Biochemist: The target is an HNH endonuclease from Caloramator.

Target sequence: MFIDPKFKIALKCKECGKFKVFDIDLFKEKLGSFHCDCKNNILNYGIKGANIILEADCVFCNKKHRLKFKVRDIIEKPLKIINCPFTDFEIIFAGKNNSVDDIISKYESDMIELLKLLGFDIQVNLRRF

Starting minibinder: MILKAIKKLAKRFMKAREVSVVEYFLKFLEKVGVDELTEEQLKKAFKFFKKKKKEFKKMQEQQ

Here is the predicted structure of the unmutated complex.
């Protein structure tokens, strides 16, 4: 089976609060920079040998994390969930096919569930979200 | 309790990792137009985030 070097990567912009999804093809570019619509640089990546290095703004701790993974661990699995090293909460989703889109939908559904649990009117609050 | 007051209180009694999650949640609440939260609601929210963290870890382990 051929190795497919293409995947999606998603994270929340700390300024606008929305998920941004980027397409990466490791055969085309060994390094890249991604910006939110608000112009912030929210993700950088680079390949060094068998490793990918990610530099990502963290929505939880407001620090920029430099994270290193084997390329194989990202491109050979349906989904890779990357956590903030300080808070251990999820900050980055990387994956194949619809896996990233599906996990974003789950995350958004979970936040709606939380608003319900706390007793807030979801219809009014969602229009502002 | 006013959301800004909750942030100050959390910083006095919670670990840094927990304060960061509270700060994220308060920012989300401001965006959806919620300006007050009770201590009980805050505890429920934090418990909810911990539960979802466990769910994400299980998904990662499934391969």
């Amino acid at each position: 089976m051929f190795i497919d070097p293409k995947f999606k990567i998603a994270l929340k912009c700390k300024e606008c609060g929305k998920f941004k999804v980027f397409d990466i093809d490791l055969f085309k570019e060994k390094l890249g920079s991604f910006h939110c619509d608000c112009k912030n640089n929210i993700l950088n990546y680079g390949i060094k040998g068998a490793n990918i290095i990610l530099e990502a703004d963290c929505v939880f701790c407001n620090k920029k994390h430099r994270l290193k993974f084997k390329v194989r661990d990202i491109i050979e699995k349906p989904l890779k969930i990357i956590n903030c090293p300080f808070t251990d909460f999820e900050i980055i989703f990387a994956g194949k096919n619809n896996s990233v889109d599906d996990i974003i939908s789950k995350y958004e559904s979970d936040m709606i569930e939380l608003l319900k649990l706390l007793g807030f009117d979801i219809q009014v609050n969602l229009r502002r979200f | 309790m006013i959301l800004k007051a909750i942030k100050k209180l959390a910083k006095r009694f919670m670990k840094a990792r927990e304060v960061s999650v509270v700060e994220y949640f308060l920012k989300f609440l401001e965006k959806v137009g919620v300006d007050e939260l009770t201590e009980e609601q805050l505890k429920k929210a934090f418990k909810f985030f911990k539960k979802k963290k466990k769910e994400f870890k299980k998904m990662q382990e499934q391969q």

Structural biologist: All structures and binding effects here are inferred by computation, not observed.

Biochemist: The first step is Q41S, F49S, K57T and M59W, all in helix 3. On the target, Q41 hydrogen-bonds to the L118 backbone, F49 meets F89, M111 and L114, K57 pairs with D88, and M59 touches I103 and K106. How would you classify the variant?

Structural biologist: As strongly affinity-reducing, by prediction. No reliable complex emerges. Stripping the F49 ring from a hydrophobic patch is a plausible cause, though it isn't isolated.

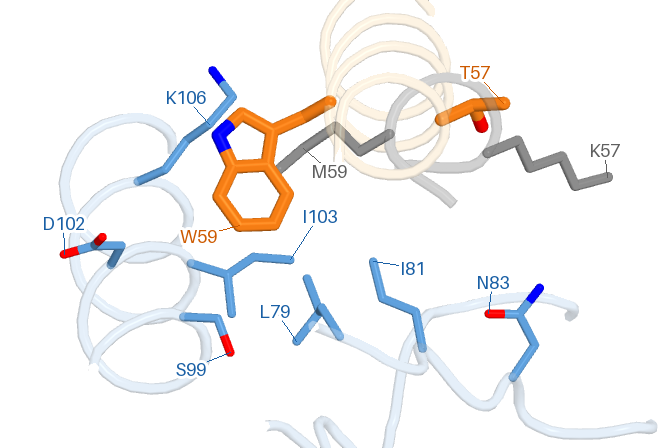
M59W and K57T near target I81, I103 and K106, with old side chains gray, new ones orange and target residues blue. Throughout, dashed lines are the polar contacts of just the one model drawn; the text counts only contacts that most of the models share.

Biochemist: Next are R17K, K31S, K53Q and M59P. R17 and K31 only graze the target, K53 forms a salt bridge with its D88, and M59 meets its I103 and K106. Is this binder likely stickier?

Structural biologist: No, it is predicted to be far less sticky, and can't be placed with confidence. Proline may disrupt helix 3, and glutamine cannot keep the salt bridge.

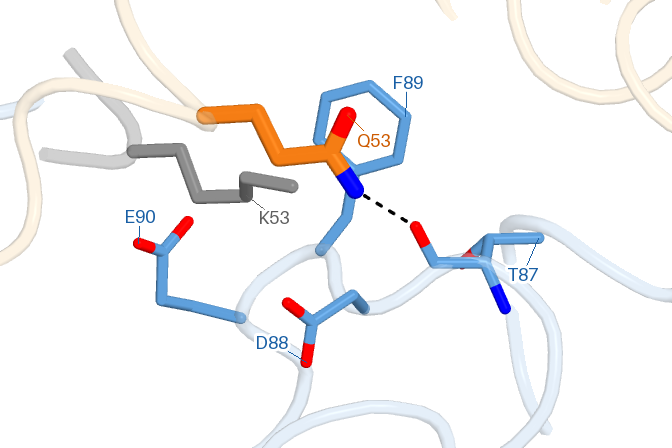
K53Q beside target D88 and F89.

Biochemist: Consider L37M, A45Q, K52R and Q60M. Loop residue L37 touches target F120, A45 skims L114 and L118, K52 pairs with D110 and E113, and Q60 hydrogen-bonds to the I81 backbone. Is recognition compromised?

Structural biologist: Yes, severely in the prediction, with no dependable arrangement. Glutamine may crowd the target's leucines, and methionine cannot make that hydrogen bond.

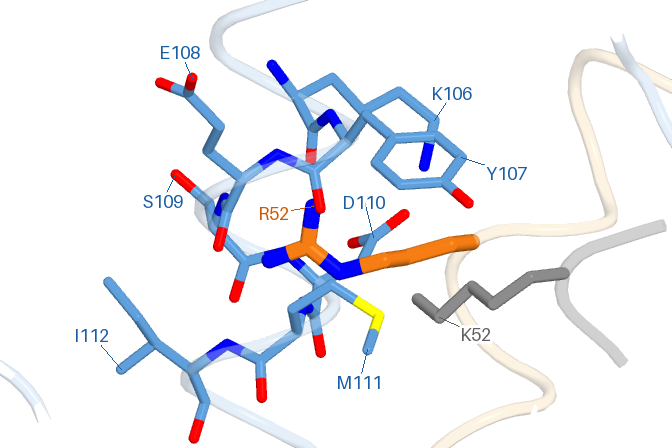
K52R near target K106 and D110, with the variant overlaid on the earlier complex.

Biochemist: In helix 2, Y24 hydrogen-bonds to target K12 and Y107, and F25 meets L114 and L118. F49 covers target F89, M111 and L114, while F56 nestles among I81, E90, F93, I103 and Y107. What happens with Y24S, F25M, F49V and F56M?

Structural biologist: Predicted binding gets weaker. S24 turns to the target's T87 backbone, M25 has no lasting contact, V49 only brushes L114, and M56 loses I81 and F93. The replacements probably fill these surfaces less well than rings.

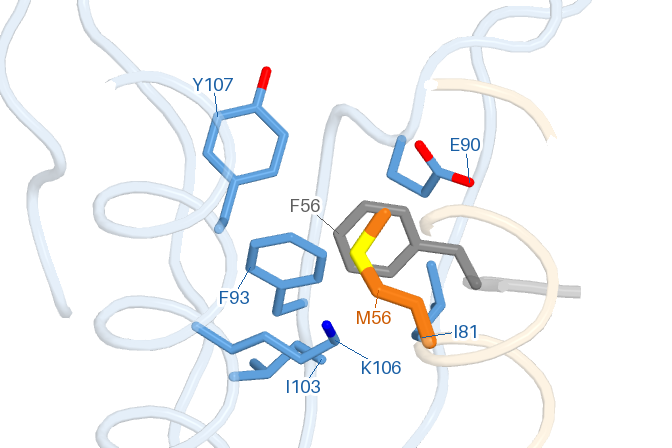
F56M among target I81, F93, I103 and Y107.

Biochemist: Now S20K, K51R, K52Q and M59I. S20 grazes target F60, C61 and T87, K51 has no regular partner, K52 pairs with D110 and E113, and M59 touches I103 and K106. Harmful or helpful?

Structural biologist: Helpful, by prediction, so this becomes the template. K20 lies along target F60, C61, F86 and T87, and I59 adds I81. Q52 hydrogen-bonds to D110, while R51 stays free. Extra packing at 20 and 59 may explain the gain, but credit can't be assigned.

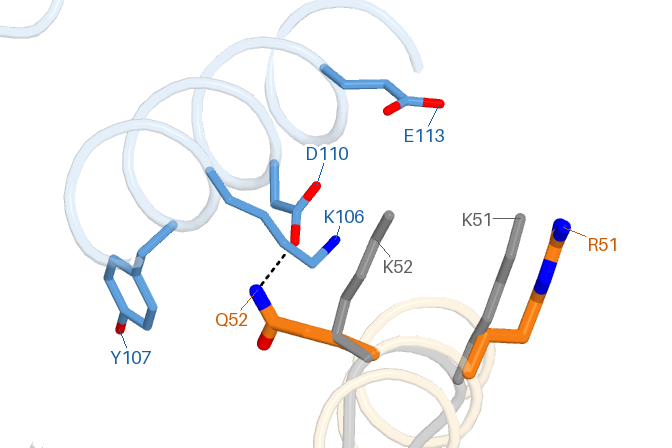
K52Q and K51R near target D110 and E113.

Biochemist: With K20 in that position and F49 against target F89, M111 and L114, how do K20H and F49K affect the bound state?

Structural biologist: It is greatly destabilised in the model. H20 loses target T87. K49 pairs with E90 and hydrogen-bonds to Y107, but leaves M111 and L114. The new polar bonds apparently don't repay the lost hydrophobic contact.

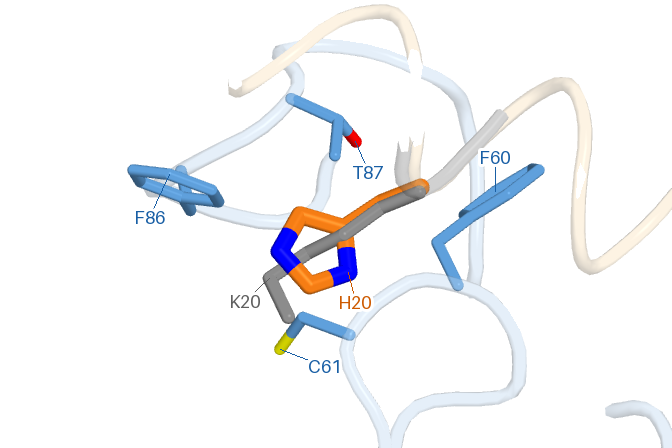
K20H beside target F60, C61, F86 and T87.

Biochemist: Take A16G, F28Y, E55D and F56Y. A16 touches target F86, F28 rests on M111 and L115, E55 pairs with K106, and F56 occupies its site by I81 and F93. How does this variant classify?

Structural biologist: As affinity-reducing, computationally. Y28 keeps its partners, but G16 and D55 hardly reach theirs. Y56 hydrogen-bonds to the target's Y107 backbone while losing I81 and F93. Shortened side chains and a hydroxyl in a greasy site could both cost something.

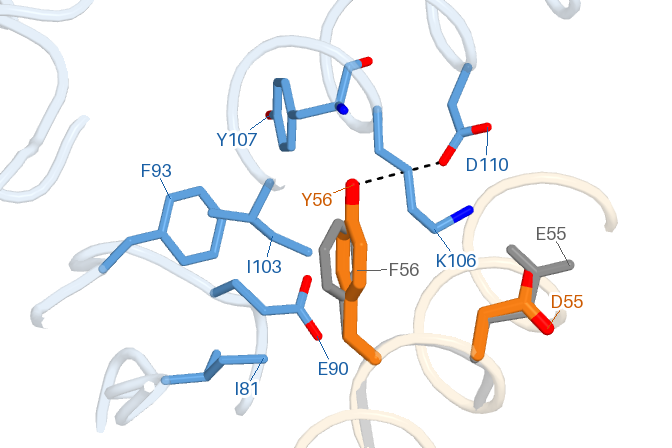
F56Y and E55D near target I81, F93, K106 and Y107.

Biochemist: F25 touches target L114, F28 meets M111 and L115, K31 hydrogen-bonds to the C16 backbone, and Q52 to D110. Are F25R, F28L, K31R and Q52D likely to make the binder stickier?

Structural biologist: No, much less sticky is the prediction. R25 swings to target F89 and E90, L28 loses L115, and R31 meets F129 instead of C16. D52 pairs with K106 but sits near D110. Thinner hydrophobic cover and acid repulsion are plausible causes.

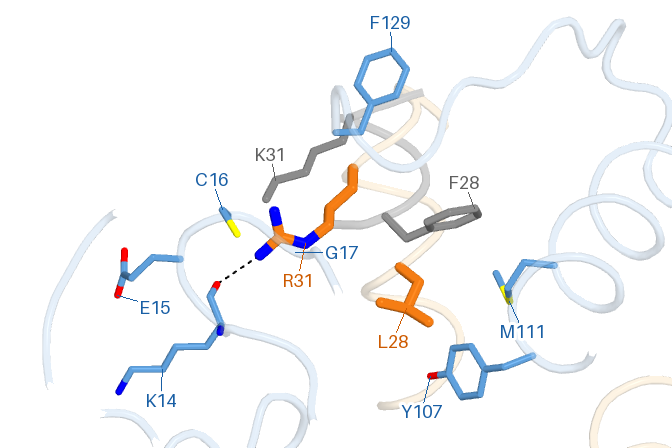
F28L and K31R near target C16, M111 and F129.

Biochemist: Then A16S, Y24E, F49Y and Q63R. A16 touches target F86, Y24 bonds to K12 and Y107, F49 meets F89, M111 and L114, and terminal Q63 bonds to the L79 backbone. Does recognition suffer?

Structural biologist: Yes, badly in the model, and the binder shifts. S16 disengages, E24 lands beside the target's like-charged D88, Y49 keeps only F89, and R63 skims P78. Losing anchors at 24 and 49 may allow the slide.

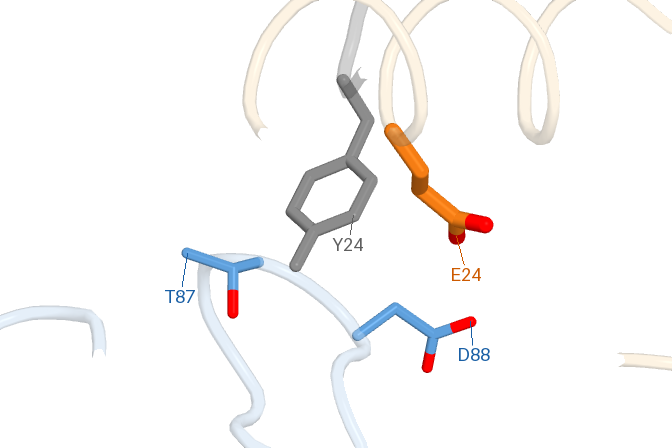
Y24E near target T87 and D88, with the old binder overlaid on the new complex.

Biochemist: R17 leans on target F86, and F28 on M111 and L115. What happens if we go with R17N and F28Y?

Structural biologist: Predicted binding is roughly unchanged, and the template stays. Both replacements keep those partners, so the hydroxyl at 28 seems tolerable here. Binder Y24 loses its bond to target Y107, suggesting that bond alone isn't decisive.

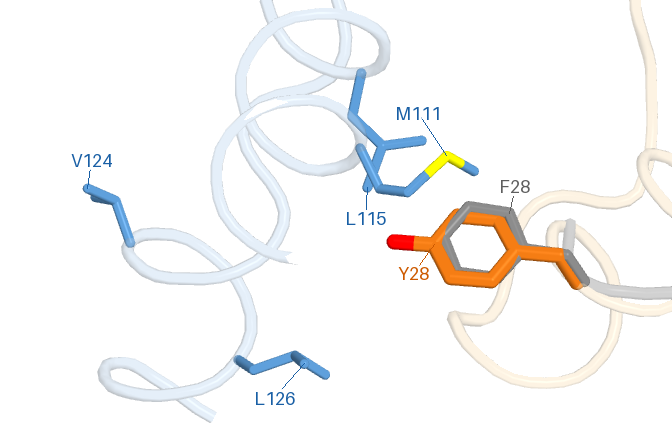
F28Y beside target M111 and L115.

Biochemist: Starting again from F28 on target M111 and L115, and Q63 bonded to the L79 backbone, are F28L and Q63R harmful or helpful?

Structural biologist: Very harmful, the prediction says. L28 holds no stable contact, and R63 moves to target P78. Leucine may lack the reach of a ring, although R63 could share the blame.

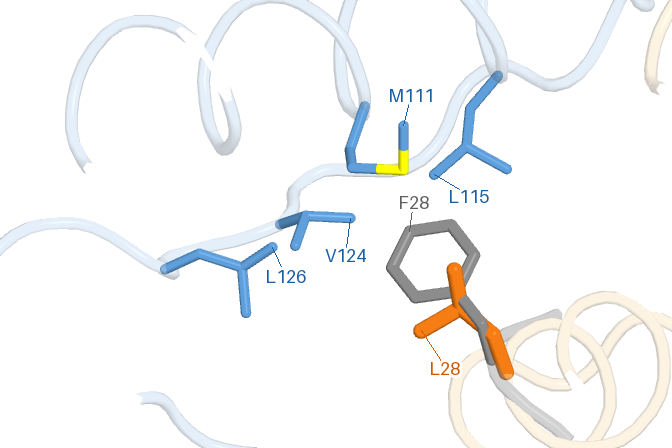
F28L near target M111 and L115.

Biochemist: F28 and F49 both touch target M111, K57 is now unpartnered, and I59 meets I81, I103 and K106. What do F28A, F49Y, K57A and I59M do to the bound state?

Structural biologist: The model has it strongly destabilised. A28 and A57 make no lasting contact, Y49 retains just target F89, and M59 loses I81. Binder K20 also sheds most of its packing. Withdrawing both rings from target M111 probably matters.

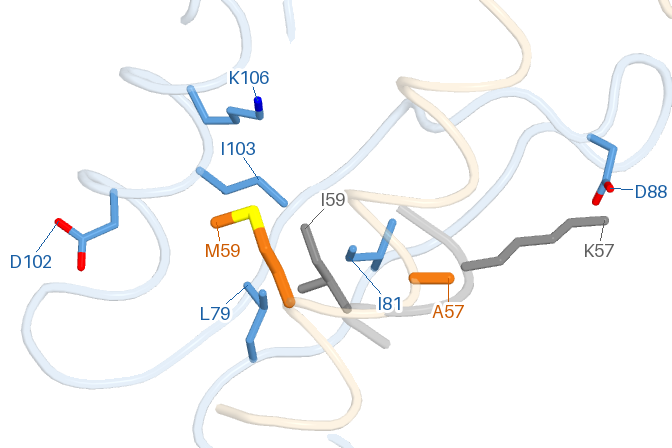
I59M and K57A near target I81, D88, I103 and K106.

Biochemist: F25 lies against target L114, and F48 across D110, E113 and L114. How would you classify F25D with F48E?

Structural biologist: As sharply affinity-reducing in the prediction, which finds no convincing complex. Acids are poor partners for the target's leucine, and its D110 and E113 would probably repel E48.

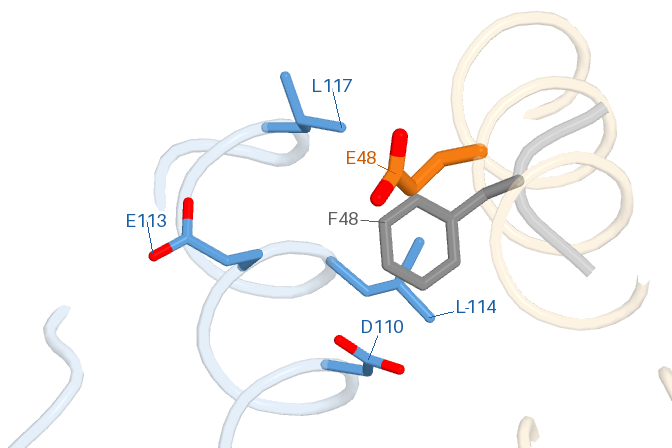
F48E near target D110, E113 and L114.

Biochemist: K20 spans target F60, C61, F86 and T87. Y24 rests on V59 and F60 and bonds to K12 and Y107. Are K20A and Y24F likely to give a stickier binder?

Structural biologist: No, it is expected to be less sticky. A20 reaches only target T87. F24 keeps V59 and F60 but, lacking a hydroxyl, neither hydrogen bond. Either loss could be responsible.

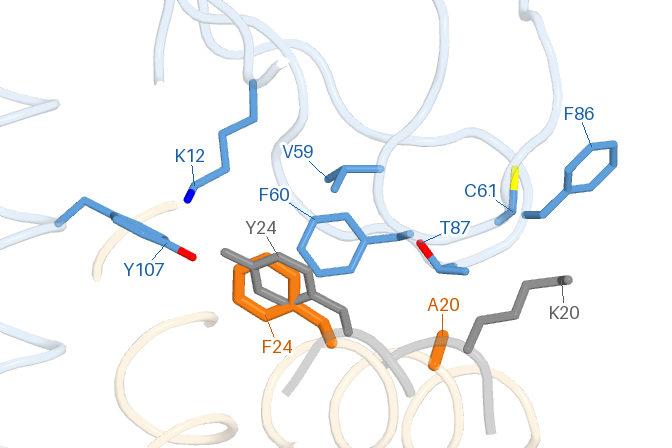
Y24F and K20A near target K12, F60, T87 and Y107.

Biochemist: Now K20I, V32L, Q41I and K44M. K20 covers those same target loops, V32 meets L115 and F129, Q41 bonds to the L118 backbone, and K44 grazes L117 and L118. Is recognition compromised?

Structural biologist: Yes, heavily, as modelled. I20 keeps only target T87, and L32 disengages. I41 touches L118 without the hydrogen bond, while M44 settles against L117 and L118. Added hydrophobicity seems no substitute for reach and fit.

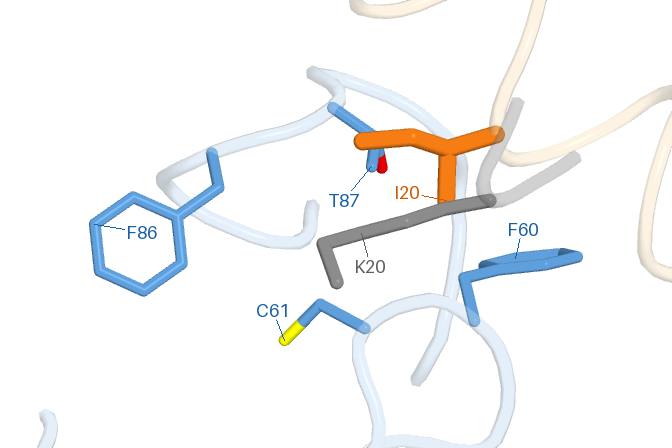
K20I near target F60, C61, F86 and T87.

Biochemist: F28 meets target M111 and L115, Q41 bonds to L118, E55 pairs with K106, and K57 is free. What happens with F28Y, Q41N, E55R and K57R?

Structural biologist: Predicted binding gets much weaker. Y28 moves to target F129, N41 loses the hydrogen bond, R55 pairs with D110, and R57 stays free. Since F28Y is tolerated alongside R17N, I suspect the shorter amide or the charge reversal.

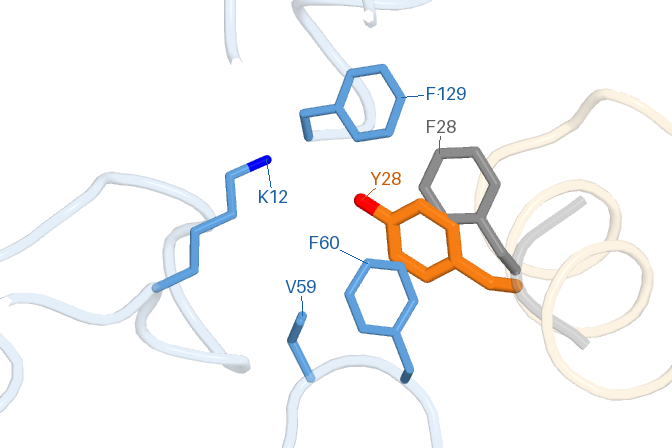
F28Y near target V59, F60 and F129, with the old binder overlaid on the new complex.

Biochemist: Q52 hydrogen-bonds to target D110, while Q60 bonds to the L79 and I81 backbones and touches K80. Are Q52K and Q60N harmful or helpful?

Structural biologist: Helpful, in the prediction, and both enter the template. K52 restores salt bridges to target D110 and E113, despite nearby K106. N60 keeps its hold on I81 but releases L79 and K80. Charge pairing is the likelier benefit, though the replacements aren't separated.

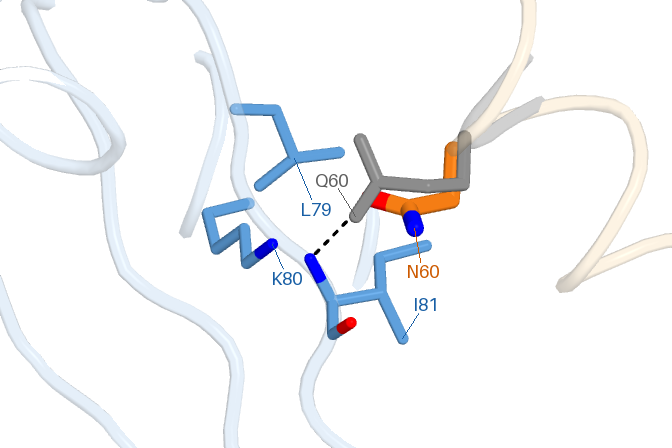
Q60N beside target L79, K80 and I81.

Biochemist: Consider R17E, A45V, F48L and I59L. R17 touches target F86, A45 skims L114 and L118, F48 covers D110, E113 and L114, and I59 meets I81, I103 and K106. How does the bound state fare?

Structural biologist: It is predicted to be greatly destabilised, with no trustworthy placement. Losing the F48 ring or crowding position 45 might contribute, but there are no reliable contacts to explain it.

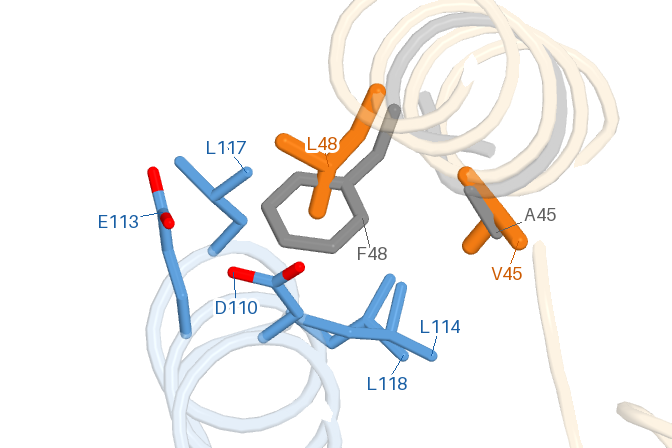
F48L and A45V near target E113, L114 and L118.

Biochemist: Which design is best overall?

Structural biologist: The current template, carrying S20K, K51R, M59I and Q60N, with K52 back as it began. Its interface is confidently modelled, and it is predicted to bind far better than the start.

Final sequence: MILKAIKKLAKRFMKAREVKVVEYFLKFLEKVGVDELTEEQLKKAFKFFKRKKKEFKKINEQQ

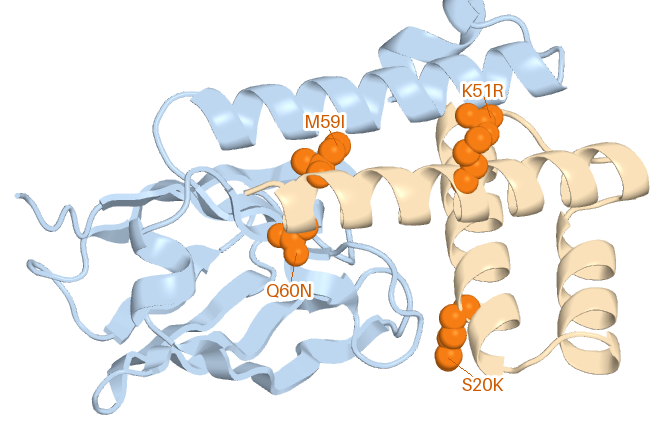
The final complex, with the target pale blue, the binder pale orange and side chains differing from the start as orange spheres.

Biochemist: What does this target want from a binder?

Structural biologist: The predictions favor an aromatic core: binder F25, F28, F48 and F49 against the target helix bearing M111, L114, L115 and L118, with F56 beside target I81, F93 and Y107. Tyrosine can be tolerated at 28.

Around that core, they favor a long lysine at 20 along the target's F60 and F86 loops, Y24 with its hydroxyl, and isoleucine at 59 reaching target I81. Binder K52 suits target D110 and E113, E55 suits K106, and the amides Q41 and N60 suit the backbone at L118 and I81.

They disfavor shrinking or charging the core rings, adding acids near target D88, D110 or E113, and probably proline in helix 3. Because the replacements come in groups, each single-position preference remains an inference.